# Designing a minibinder against a NUDIX domain-containing protein

The target is a NUDIX domain-containing protein from Bacteroidota.

Target sequence: MKYIDCVGLIVVENRELMLAFSKNKNAWYLPGGKVDAGETPLQAMQREIREELNMDLPADSLHWYYHITAPAFGENNVEMRQNCFLHQLRQTPQPSAEIGAVRFFSLETYRKEQHQVRGVLLAFEKLQQDGLVD

Starting binder sequence: QESEEDSEQRRELERMFEALIKKFNELIEEGYFNEELADKLQKLGTSLNKLDVEAYRKYIEKVDKELDEIKKKQQ

Every structure and binding effect we discuss is a computed prediction, not a measurement.

## The helix faces around target W64

Trial 1 makes the substitutions E8R and N25S in the binder's first helix, and ranks far lower than the starting design, our baseline. Binder E8 has no stable contact, while N25 lies against target H63 and W64 and hydrogen-bonds to the W64 backbone. The variant has no reliable docked structure, so we cannot say which substitution is responsible.

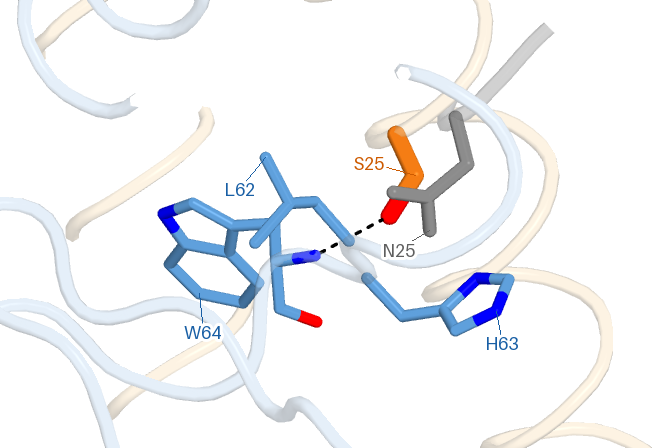
N25S near target L62, H63 and W64, with the old side chain in gray, the new one in orange and target residues in blue. Dashes in these pictures mark polar contacts in a single prediction; the text follows the consensus of the predictions, so the two can differ.

Trial 2 moves to the second helix with L41I and Q42V, and predicted affinity decreases sharply. In the baseline, binder L41 rests on target W64, while Q42 meets target Y66 and hydrogen-bonds to the backbone of target H67. Both replacements branch close to the backbone, which may suit the helix poorly, but the variant cannot be placed with confidence.

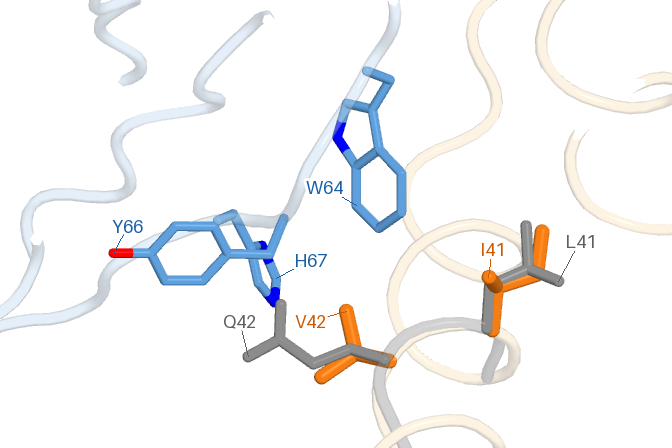
Q42V and L41I laid onto the baseline's pose, beside target W64, Y66 and H67.

Trial 3 tests L41Q alone, which is predicted to diminish binding greatly. Again, no dependable complex emerges. A polar amide replaces the leucine against target W64, so we can infer that the ring favors a hydrophobic partner here.

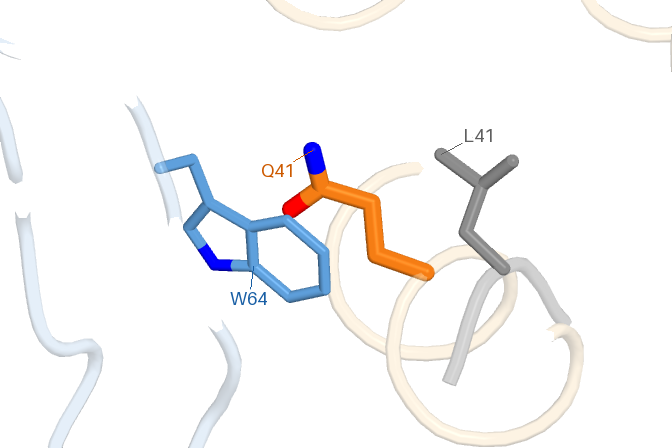
L41Q laid onto the baseline's pose, next to target W64.

Trial 4 combines F24Y with L41K and ranks much lower. Both original side chains touch target W64, and the substitutions bring a hydroxyl and a positive charge to this nonpolar cluster. That may explain why the binding mode becomes uncertain, though we cannot divide the blame.

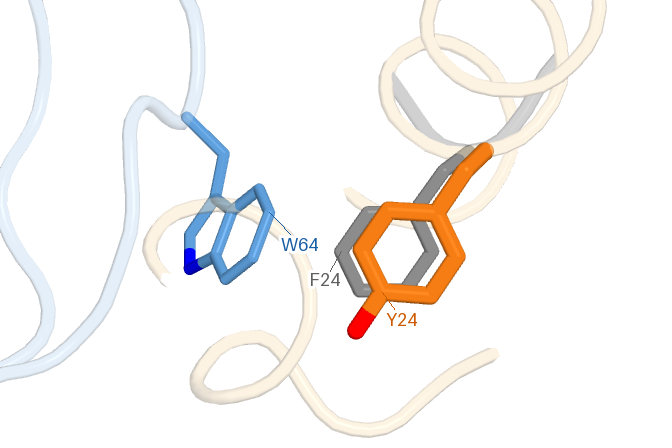
F24Y laid onto the baseline's pose, next to target W64.

## From target A59 across to N83

In trial 5, E29Y is predicted to boost binding, and it becomes the baseline. The binder's glutamate sits against target D60, acid beside acid. Tyrosine keeps that contact, reaches target A59 and hydrogen-bonds to the backbone of target L62. The benefit plausibly comes from removing the charge and adding a polar anchor.

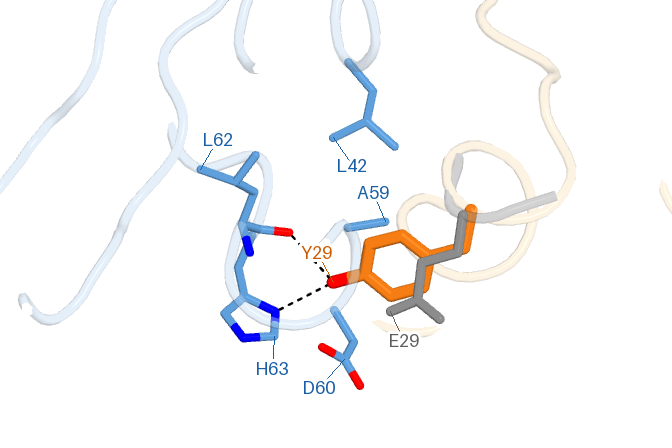
E29Y among target L42, A59, D60, L62 and H63.

With Y29S and D39Q in trial 6, predicted affinity decreases. Binder S29 still touches target D60 but gives up A59 and the L62 backbone bond, presumably because it is too short. Binder Q39 has no lasting contact, whereas the aspartate hydrogen-bonds to target H67. Either loss could matter.

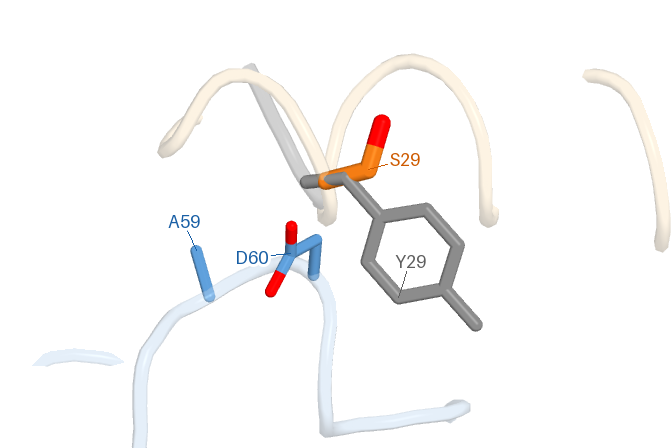
Y29S near target A59 and D60, with the old binder laid onto the new pose.

Trial 7 pairs I21L with F33M and ranks far lower. Binder L21 stays against target W64, as isoleucine does. In the binder's loop, methionine keeps phenylalanine's contacts with target P41 and N83 but misses W64. Binder Y29 also loses its packing on target A59 and D60, and binder E35 its salt bridge to target R81, suggesting a disturbance that spreads across the interface.

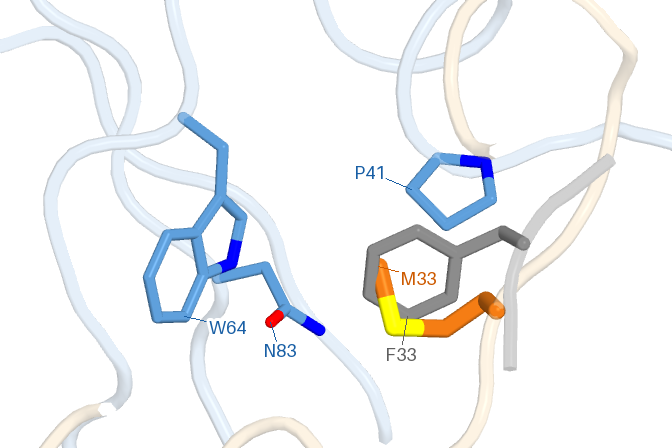
F33M beside target P41, W64 and N83.

Trial 8, A38F with L41I, is predicted to diminish binding severely. Binder A38 and L41 both lie against target W64, and the variant finds no convincing placement. A phenyl ring may be too large for the alanine's space, although L41I could also be responsible.

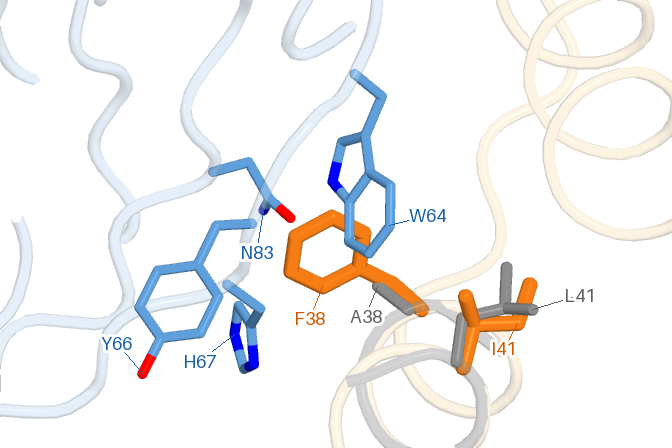
A38F and L41I laid onto the baseline's pose, near target W64, Y66, H67 and N83.

Trial 9 brings Y29K and D39N, and the design ranks lower. We might expect lysine to pair with target D60, but it only grazes that residue and loses the tyrosine's contacts with target A59 and L62. Binder N39 touches target H67 without the aspartate's hydrogen bond. An opposite charge nearby does not guarantee a salt bridge.

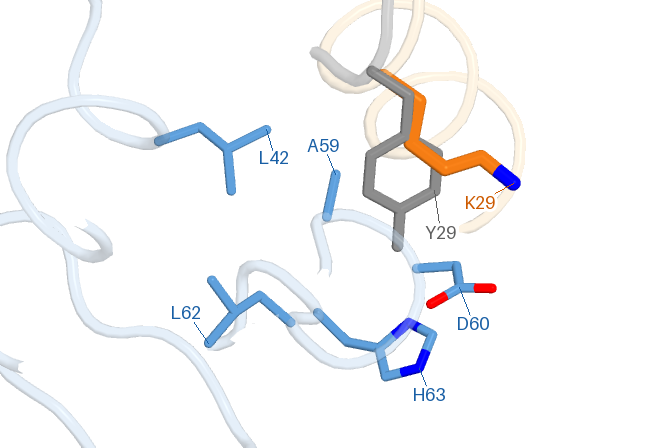
Y29K among target L42, A59, D60, L62 and H63.

For N25V and E35L in trial 10, predicted affinity decreases steeply, and the complex cannot be modelled reliably. Binder E35, despite lying near the acidic target D5, forms a salt bridge with target R81 and hydrogen-bonds to target H67 and N83. Leucine can do neither, and valine cannot replace the side-chain bond from binder N25 to the target W64 backbone. Losing these polar anchors is a likely cause.

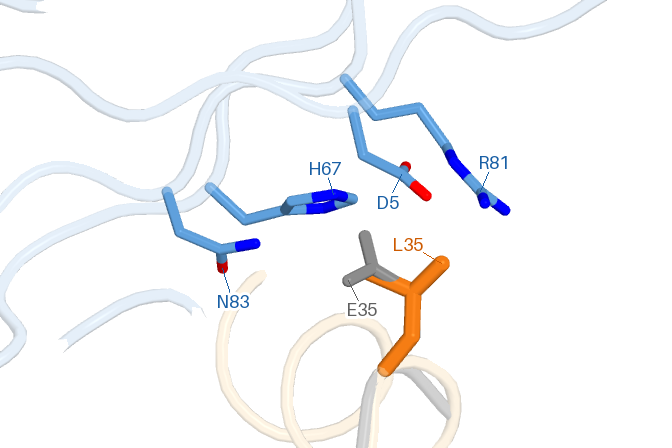
E35L laid onto the baseline's pose, near target D5, H67, R81 and N83.

Trial 11 makes only F33V, which ranks far lower and leaves the docking uncertain. The binder's phenylalanine spans target P41, W64 and N83. Valine is also hydrophobic, but probably too small to fill that space.

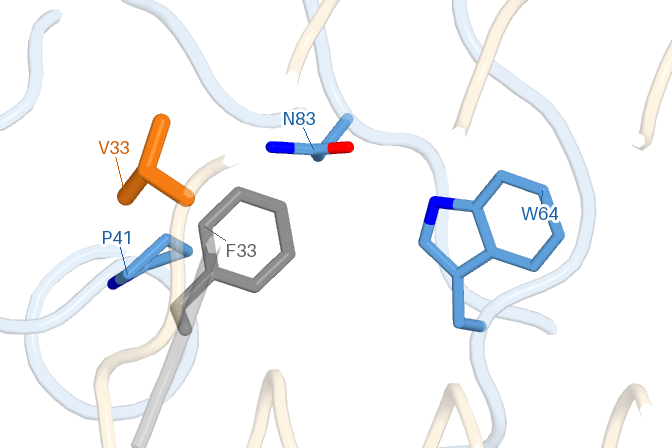
F33V beside target P41, W64 and N83.

## The target strand from W64 to H67

In trial 12, D39E and T46D together are predicted to boost binding, and both join the baseline. Binder E39 rests against target H67 in place of the aspartate's hydrogen bond. Where threonine only brushes target Y66, binder D46 packs against it and forms a hydrogen bond, a natural pairing of carboxylate and hydroxyl. Binder A38 also gains target H67, while F33 loses target W64. The Y66 bond is an appealing explanation, but neither substitution is tested alone.

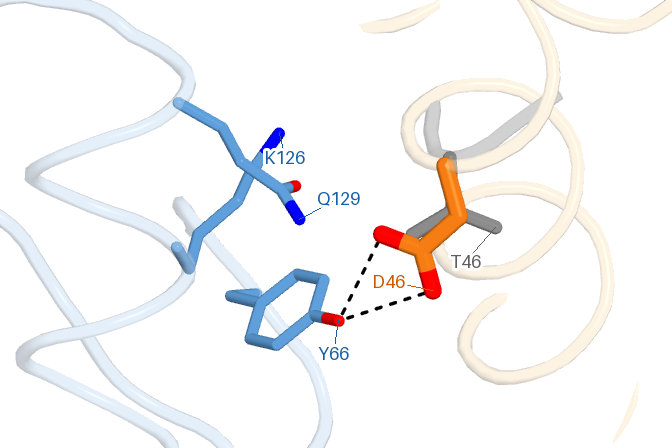
T46D near target Y66, K126 and Q129.

Trial 13 introduces I21R, and predicted affinity decreases greatly. The arginine keeps isoleucine's contact with target W64 and adds Y65, but brings its positive charge close to target K126. Binder D46 also loses its hold on target Y66. Uncompensated repulsion and that lost anchor may both contribute.

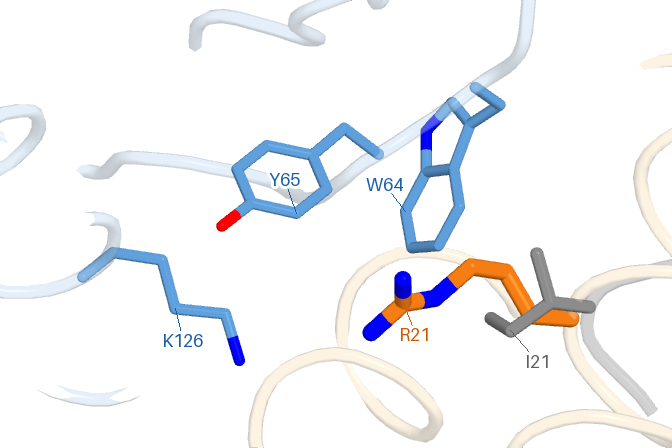
I21R near target W64, Y65 and K126.

Trial 14, with A38G and E39S, ranks much lower. Binder A38 fits against target W64 and H67, whereas glycine scarcely reaches W64. Binder S39 gives up the glutamate's contact with H67. The pair probably leaves this patch underfilled, and glycine may also loosen the helix.

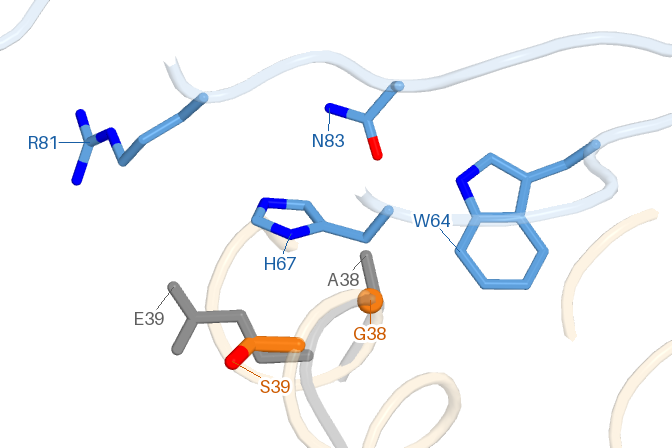
A38G and E39S near target W64, H67, R81 and N83.

## The binder's loop and first helix

In trial 15, F33Y is predicted to diminish binding. Tyrosine preserves the contacts with target P41 and N83 and adds a hydrogen bond to N83, but binder E35 loses its own bond to that residue. Although binder E35 and Q42 gain contacts with target H67, the hydroxyl seems to displace a useful partner.

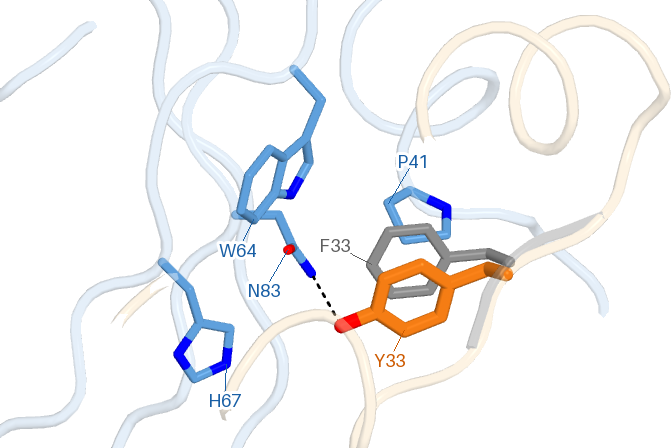
F33Y beside target P41, W64, H67 and N83.

Trial 16 combines N25S and Y29Q and ranks lower. Binder Q29 reproduces the tyrosine's contacts with target A59 and D60 and its hydrogen bonds to H63 and the L62 backbone. Binder S25 keeps the bond to the target W64 backbone but loses asparagine's packing on H63 and W64, and binder D46 no longer packs against target Y66. The thinner packing may account for the result.

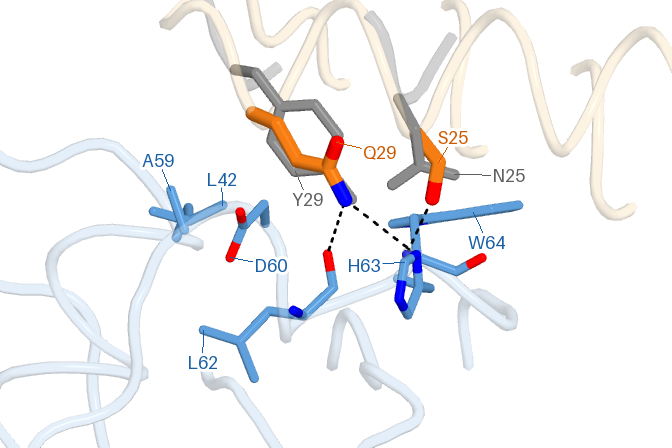
Y29Q and N25S among target L42, A59, D60, L62, H63 and W64.

Trial 17 pairs Y29Q with Q42S, and predicted affinity increases, making this the baseline. Binder Q29 gives up the tyrosine's contacts with target D60 and H63, but hydrogen-bonds to the backbones of both A59 and L62. Binder S42 keeps the packing on target Y66 and H67 and adds a bond to the H67 backbone, which Q42 lacks in the preceding baseline. Binder F33 regains target W64. The pair may seat the binder better, though we cannot credit either substitution separately.

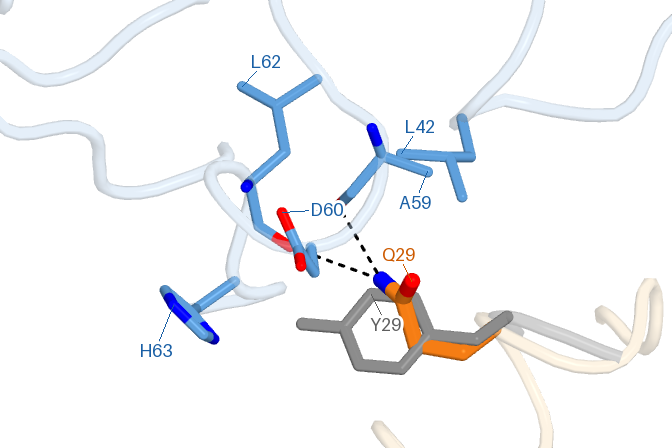
Y29Q among target L42, A59, D60, L62 and H63.

Trial 18 makes I21R and N25S together and ranks about level with the baseline, so neither is kept. Binder R21 again touches target W64 and Y65 near K126, but now forms a salt bridge with target D130, which may offset the repulsion. Binder S25 retains target H63 and the W64 backbone bond while losing its packing on W64. Both substitutions appear earlier in lower-ranking designs, so their effects seem to depend on context.

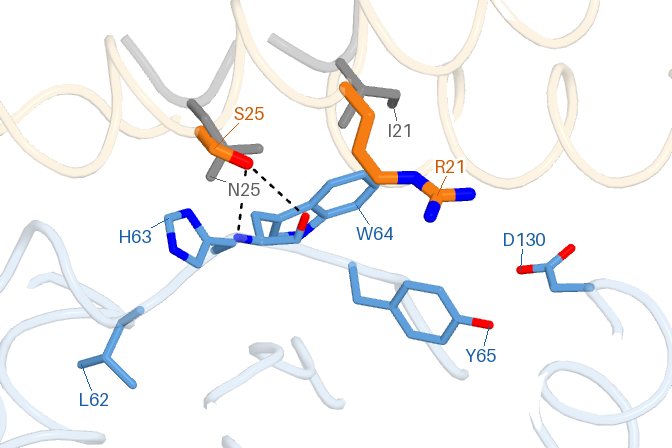
N25S and I21R near target L62, H63, W64, Y65 and D130.

Trial 19, F24V with F33L, is predicted to diminish binding sharply. Binder V24 still meets target W64, but L33 loses target P41 and makes only glancing contact with W64 and N83. The salt bridge from binder E35 to target R81 also disappears. Shrinking both aromatic side chains probably leaves the interface poorly supported.

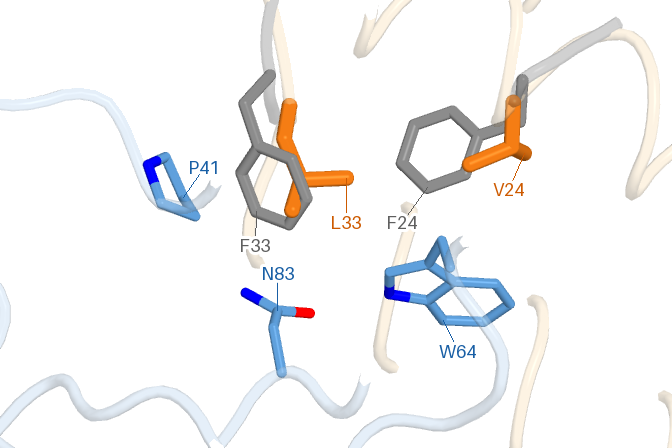
F33L and F24V beside target P41, W64 and N83.

## The whole interface

The best design comes from trial 17, carrying E29Q, D39E, Q42S and T46D relative to the start. It ranks far higher than the starting binder, and its interface is predicted with confidence.

Final binder sequence: QESEEDSEQRRELERMFEALIKKFNELIQEGYFNEELAEKLSKLGDSLNKLDVEAYRKYIEKVDKELDEIKKKQQ

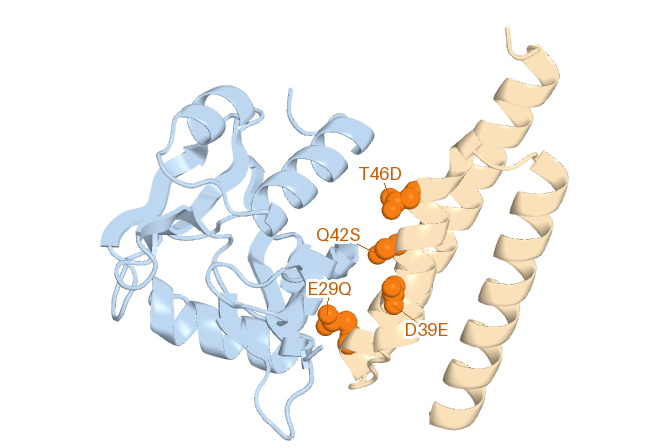
The final complex, with the target in pale blue, the binder in pale orange and side chains that differ from the start as orange spheres.

So what does this target want? The predictions favor a hydrophobic surround for target W64, built from binder I21, F24, I28, F33, A38 and L41. The clearest single-substitution evidence supports leucine over glutamine at 41, and phenylalanine over valine or tyrosine at 33. Alanine appears to suit position 38, although its alternatives come only in pairs.

Around that core, the predictions favor polar side chains that reach the target's backbone: binder N25 to W64, Q29 to A59 and L62, and S42 to H67. Position 29 also does well with tyrosine, another neutral hydrogen-bond donor with enough reach. Acidic residues complete the second helix, with binder E35 at target R81 and N83, E39 at H67, and D46 at Y66.

The same predictions argue against an acid beside target D60, a positive charge near target K126 without a compensating partner, added polarity in the W64 cluster, and smaller side chains at binder position 33.